Substitutions in a nanobody against a tail fiber assembly protein

The target was a tail fiber assembly protein from Enterobacteriaceae: MKYYFLDGAFYIDGLNNHIPDNAIEISSDEYHRLFDGQANGKIISAGNDGHPVLQEPIGLTREEEVARGEQKKQSLIDSAMQSISVLQMKLLAGRMLTDAETTRLNAVLDYIDAVQVIDTSTAPDINWPDFPVV

The starting nanobody, numbered sequentially rather than by an antibody scheme: EVQLVESGGGLVQPGGSLRLSCAASGYTSGIILAGWYRQAPGKGREFVAAIDSGGSTHYADSVKGRFTISRDNSKNTVYLQMNSLRAEDTAVYYCAALARLRGFYSYWGQGTQVTVSS

Co-folded model of the target and the binder:
């Protein structure tokens, strides 16, 4: 069978009804090599000469990884703060907490402090502390 | 220690606006919640609004949609923007802060008078 490539699309003589006139003929070995590469996580794209080439997948940029880290940081802080909002309001109003409530409030505040000081410039290699279970 | 100083109170007509400020000094890094209470003559102290260290806000039902709490961490200052003021908003307004040190401590300002009158 004859195989053709144009602008990211493959065509097979005898299976496709129409093959573009400017499509590039590729060998059966090259066709299978390209699809084996794709099955192993690579990307097939058009090279500078119009022939298909294998490329590594595009990863996140440095800036995108840091931004994801900042978003997670803020999300963890927001959730933790919401979990203690009633306890903080009680204390502001001059009410007393139980020993269990005080222990939980301190544990969650310690967690928030630990998350706040995390350096997201080390993304994606960020070690997030676990939320306390008390 | 934390010290709180309110300002911005005064006399205003119904429907008017005022902006209260609460400047914090001392160990302000320990403040985890700050807010406003008010006390009208012959009544108990009533919660108005609060803002936590994460920026989440809380309001009494009587002031929702009319009052806005905010903060400027660079100035260690908390604000209460009061719009659409009514006669029942007449009170002494107190700034309050909850600080975490070795324990939890509440601090209060001296209060600023807000009077809403024709």
């Amino acid at each position: 069978m004859k195989y053709y490539f144009l602008d990211g699309a493959f065509y097979i003589d005898g299976l496709n009804n129409h093959i573009p006139d400017n499509a590039i003929e590729i060998s059966s070995d090259e066709y299978h090599r390209l699809f084996d590469g794709q099955a192993n996580g690579k990307i097939i794209s058009a090279g500078n000469d119009g022939h298909p080439v294998l490329q590594e997948p595009i990863g996140l940029t440095r800036e995108e990884e840091v931004a994801r880290g900042e978003q997670k940081k803020q999300s963890l802080i927001d959730s933790a703060m919401q979990s203690i909002s009633v306890l903080q309001m009680k204390l502001l109003a001059g009410r007393m907490l139980t020993d269990a409530e005080t222990t939980r409030l301190n544990a969650v505040l310690d967690y928030i402090d630990a998350v706040q000081v995390i350096d997201t410039s080390t993304a994606p290699d960020i070690n997030w502390p676990d939320f306390p279970v008390v | 220690e934390v010290q709180l100083v309110e300002s911005g109170g005064g006399l205003v007509q119904p429907g008017g606006s005022l902006r209260l400020s609460c400047a914090a000094s001392g160990y302000t890094s320990g403040i985890i919640l700050a807010g406003w209470y008010r006390q009208a003559p012959g009544k108990g102290r009533e919660f108005v609004a609060a803002i936590d260290s994460g920026g989440s806000t809380h309001y009494a039902d009587s002031v929702k949609g009319r009052f806005t709490i905010s903060r400027d961490n660079s100035k260690n200052t908390v604000y209460l923007q009061m719009n659409s003021l009514r006669a029942e908003d007449t009170a002494v307004y107190y700034c309050a802060a909850l600080a975490r040190l070795r324990g939890f401590y509440s601090y209060w300002g001296q209060g600023t008078q807000v009077t809403v009158s024709s």

Nothing here was measured; all structures and effects on binding are computed predictions.

1. We began with S106G in the nanobody's CDR3, which gave a much poorer predicted binder than the starting design, our first reference. The serine had formed a hydrogen bond to the backbone of target L91, and with glycine the complex could not be modelled with confidence. Glycine has no hydroxyl and makes a chain more flexible, and either change may have unsettled this contact.

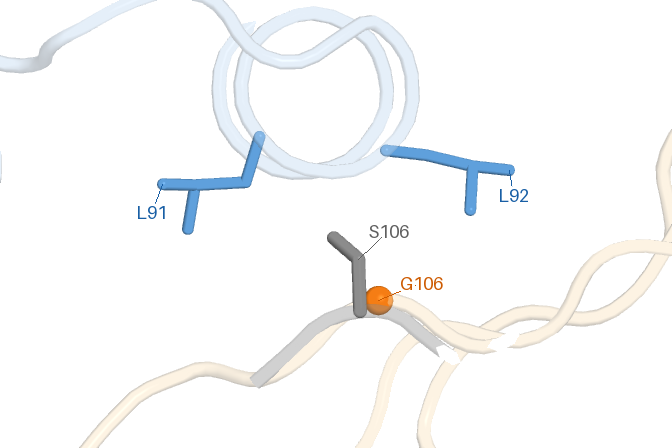
S106G beside target L91 and L92, with the old side chain in gray, the new one in orange and target residues in blue. Here and below, any dashes link polar atoms that lie close in one sampled model; the text follows the consensus of the predictions, so the two can differ.

2. A96L, also in CDR3, made the nanobody a far poorer predicted binder. The small alanine had rested against target L92, whereas the leucine variant found no convincing placement. Both side chains are nonpolar, so size was the likely problem: there may have been room for little more than a methyl group.

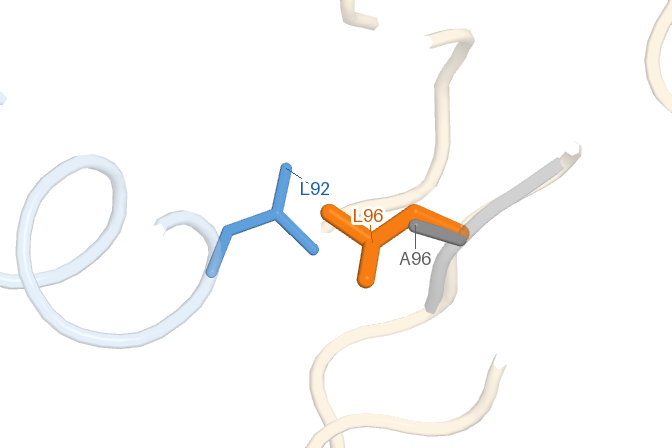
A96L near target L92, with the variant overlaid on the earlier design's pose.

3. With L33M in CDR1, we obtained a better predicted binder, and it became the reference. Leucine had lain against target Q88, M89 and L92, and methionine touched the same residues, so the contacts alone did not explain the gain. Perhaps its longer, unbranched side chain adapted more easily to this largely nonpolar patch of helix.

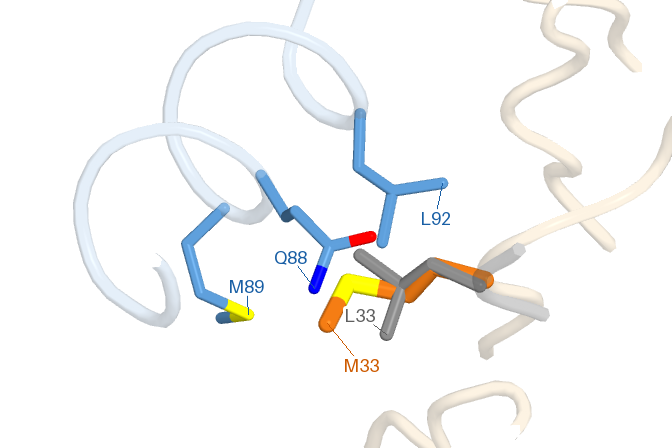
L33M with target Q88, M89 and L92.

4. The next step, S106T, produced a better predicted binder and was carried forward alongside M33. In the reference, the binder's S106 had only grazed target L91, L92 and G94. Threonine restored the hydrogen bond to the L91 backbone seen in the starting design and also nestled against L92. Elsewhere, the nanobody's framework Y37 gained a hydrogen bond to the backbone of target A93. Threonine keeps the hydroxyl and adds a methyl group, which plausibly suited a spot offering both a polar backbone and a leucine side chain.

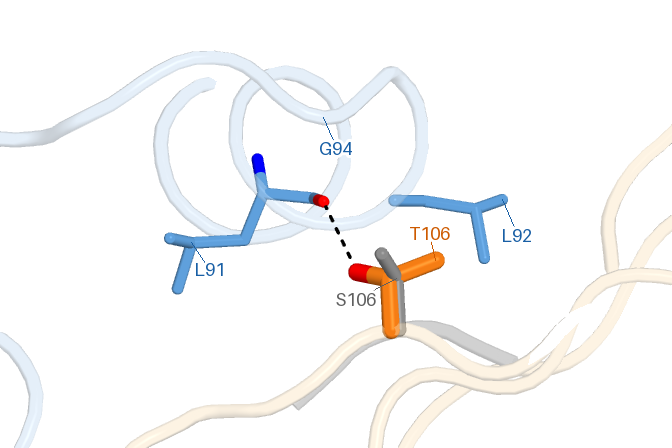
S106T with target L91, L92 and G94.

5. Back in CDR1, M33Q yielded a much poorer predicted binder. Methionine had covered target Q88, M89 and L92, but glutamine left no reliable model of the complex. The two side chains are similar in length, which pointed to polarity as the cause. Unlike leucine or methionine, an amide would probably give up hydrogen bonds to water here and get little in return.

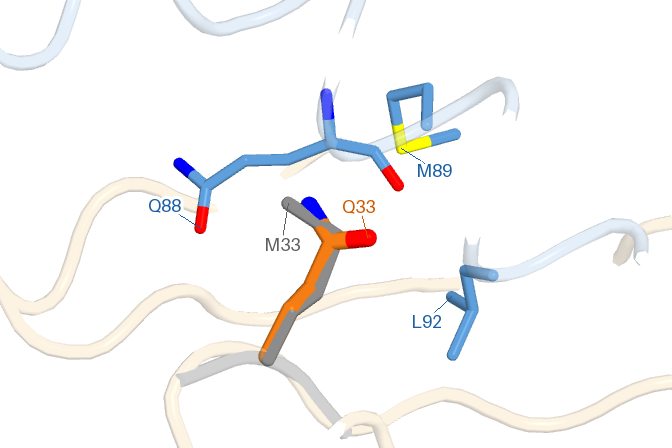
M33Q near target Q88, M89 and L92, with the variant superimposed on the earlier design's pose.

6. A far poorer predicted binder came from H58L in CDR2. Leucine still touched target M89, as histidine had, but other parts of the nanobody lost their packing: Y37 against target A93, and A96 against target L92. Exchanging a flat ring for a branched side chain may have shifted how the whole nanobody sat, even though leucine is ordinarily a reasonable partner for methionine.

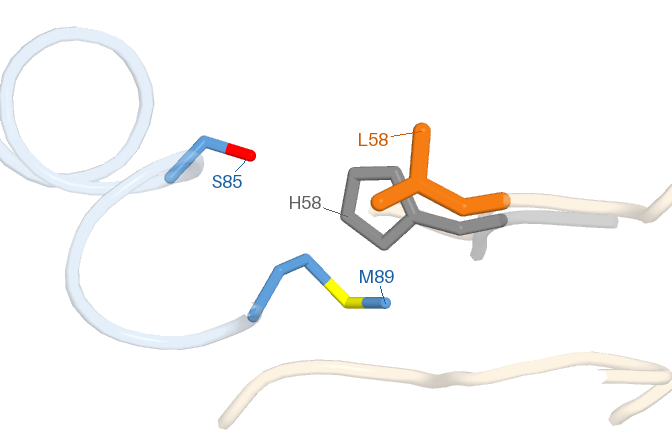
H58L with target S85 and M89.

7. When we came to F104L in CDR3, the result was a much poorer predicted binder. The phenylalanine ring had stretched across target L91, L105, N106 and L109, and the variant could not be placed confidently. Leucine is hydrophobic too, but it was presumably too small to span this leucine-rich surface as the broad ring had.

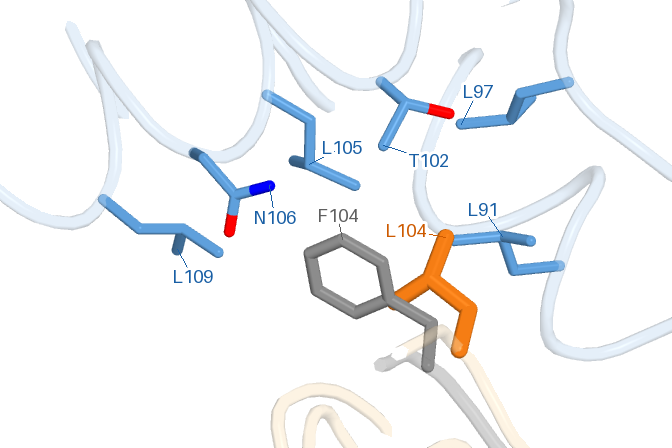
F104L near target L91, L105, N106 and L109, with the variant laid over the earlier design's pose.

8. R100L, in the same loop, left us with a far poorer predicted binder. Arginine had formed salt bridges with target D110 and D113, hydrogen-bonded to N106 and its backbone, and leaned on N106 and L109. No trustworthy pose emerged with leucine. It could in principle supply nonpolar contact, but it has neither the positive charge nor the hydrogen-bond donors that probably anchored the loop to this acidic stretch.

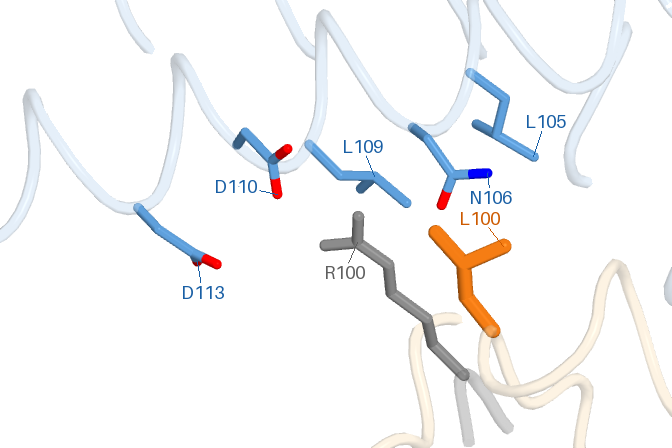
R100L near target N106, L109, D110 and D113, with the variant overlaid on the earlier design's pose.

9. The substitution T106W gave a much poorer predicted binder. Threonine's hydrogen bond to the target L91 backbone and its contact with L92 gave way to an uncertain model. Tryptophan lacks the hydroxyl and was probably too bulky so close to the target's main chain. Taken with glycine and serine, this suggested that the binder's position 106 suited a compact side chain able to form a hydrogen bond.

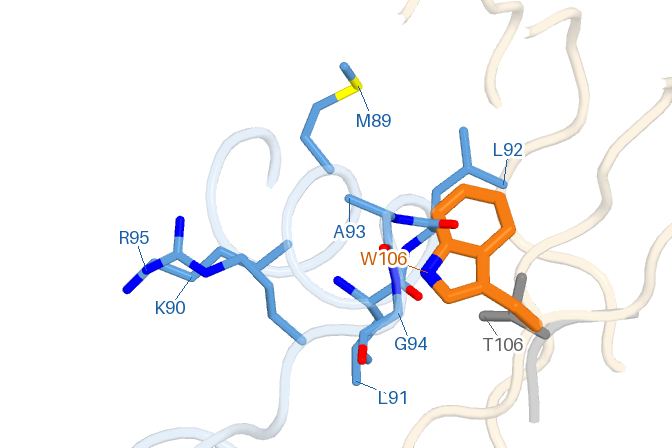
T106W near target L91, L92, A93 and G94, with the variant superimposed on the earlier design's pose.

10. In CDR2, G54I made a better predicted binder, and this design, which retained M33 and T106, took over as the reference. Glycine had made only marginal contact with target M81, while isoleucine settled against both M81 and I77. The likely benefit was that it covered hydrophobic surface that glycine, with no side chain, could not reach.

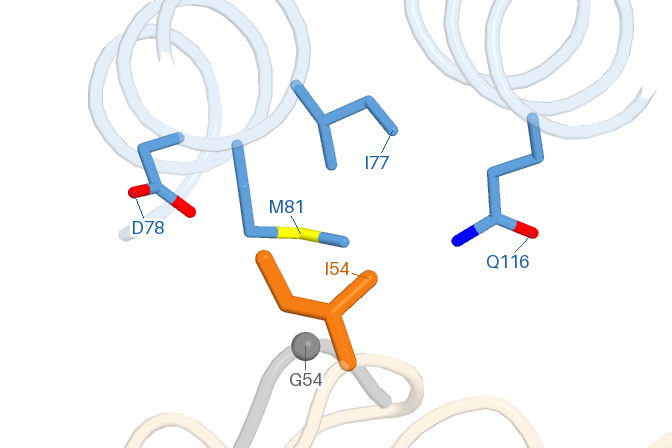
G54I with target I77, D78, M81 and Q116.

11. Two residues away, D52M resulted in a far poorer predicted binder. Aspartate had touched target M81, and methionine kept that contact and added S85. However, the nanobody's A50 and H58 both came away from target M89. The longer side chain seemed to have gained its local contact at the cost of the neighboring CDR2 fit.

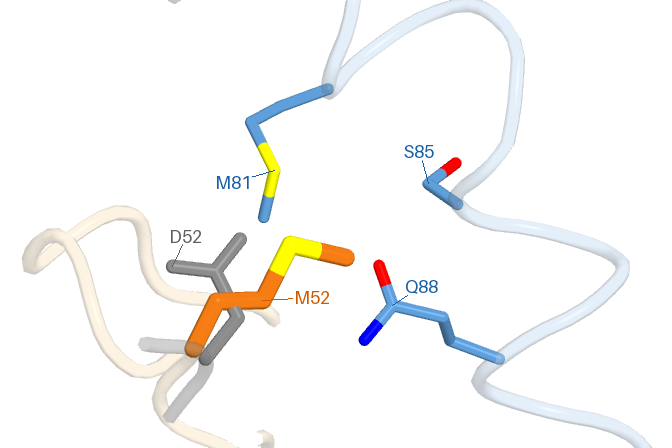
D52M with target M81, S85 and Q88.

12. At the same position, D52F was a much poorer predicted binder than the reference. Aspartate had sat against target M81, but with phenylalanine the nanobody had no dependable placement. Both larger, nonpolar replacements had now done badly despite the methionine opposite them. Space may have been tight, or aspartate may have helped shape the loop; these steps could not separate the possibilities.

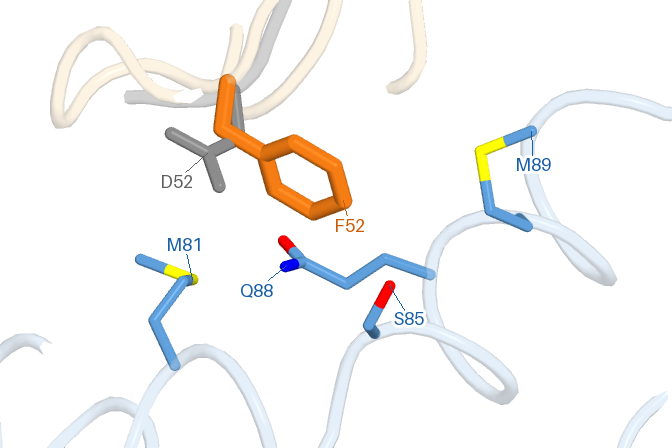
D52F near target M81, S85, Q88 and M89, with the variant laid over the earlier design's pose.

13. I54S gave a poorer predicted binder, so isoleucine stayed. Serine held on to target M81 but lost the contact with I77. This agreed with the earlier comparison against glycine: the advantage of isoleucine at this CDR2 position probably came from a nonpolar side chain large enough to reach both residues.

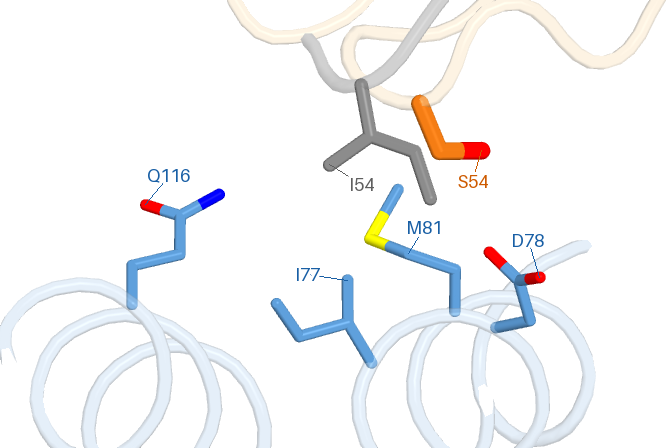
I54S with target I77, D78, M81 and Q116.

14. From L98M in CDR3 we got a far poorer predicted binder. Leucine had fitted against target Q88, L91 and L92, and the methionine variant could not be positioned with any certainty. The contacts gave no clear reason, although leucine's branched shape may have mattered. The same exchange had helped at binder position 33, so its effect depended on the surroundings.

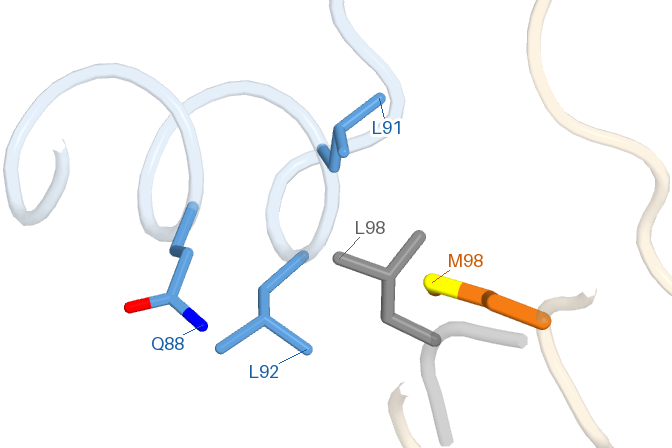
L98M with target Q88, L91 and L92.

15. A50Q in CDR2 produced a much poorer predicted binder. Glutamine touched target M89, as alanine had, but the nanobody's M33 lost its own contact with M89, and Y37 lost both its packing and its hydrogen bond with target A93. A longer, polar side chain probably crowded this area and displaced its neighbors.

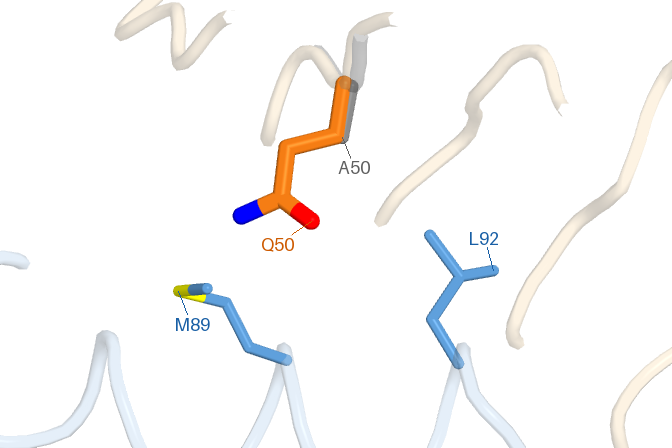
A50Q with target M89 and L92.

The best design overall was therefore the reference from step 10, carrying L33M/G54I/S106T. It was a far better predicted binder than the starting nanobody, and its interface was modelled with confidence.

Its sequence was: EVQLVESGGGLVQPGGSLRLSCAASGYTSGIIMAGWYRQAPGKGREFVAAIDSIGSTHYADSVKGRFTISRDNSKNTVYLQMNSLRAEDTAVYYCAALARLRGFYTYWGQGTQVTVSS

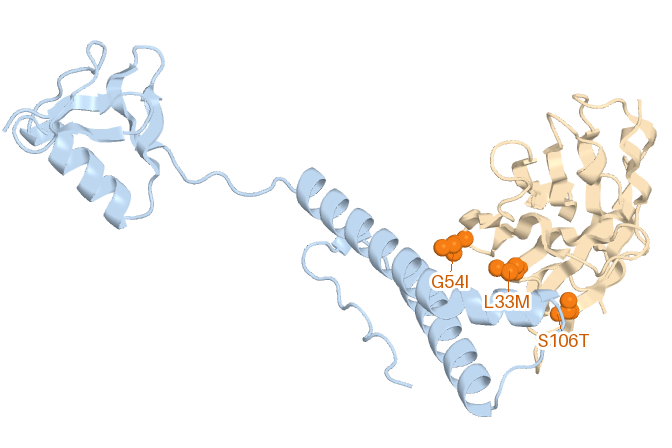
The whole final complex, with the target in pale blue, the nanobody in pale orange and the side chains that differ from the start as orange spheres.

So what did this target want from a binder? The predictions favored close, mostly nonpolar packing around target Q88, M89, L91 and L92. On the nanobody, that meant a flexible hydrophobic methionine at 33, a branched leucine at 98, small alanines at 50 and 96, and the histidine ring at 58. Framework Y37 and F47 also contributed contacts, though neither was varied.

Around that center, the predictions favored the binder's aromatic F104 across target L91, L105 and L109, and its positively charged R100 beside target D110 and D113. They also favored a compact hydroxyl-bearing residue, best of all threonine, at binder position 106 against the L91 backbone, and a hydrophobic isoleucine at 54 reaching target I77 and M81, with the short D52 retained nearby.

They argued against extra bulk at binder positions 50, 52 and 96, glycine or tryptophan at 106, polar replacements at 33 and 54, methionine at 98, and leucine in place of H58, R100 or F104. Added hydrophobicity was favored only where it appeared to fit without costing existing contacts.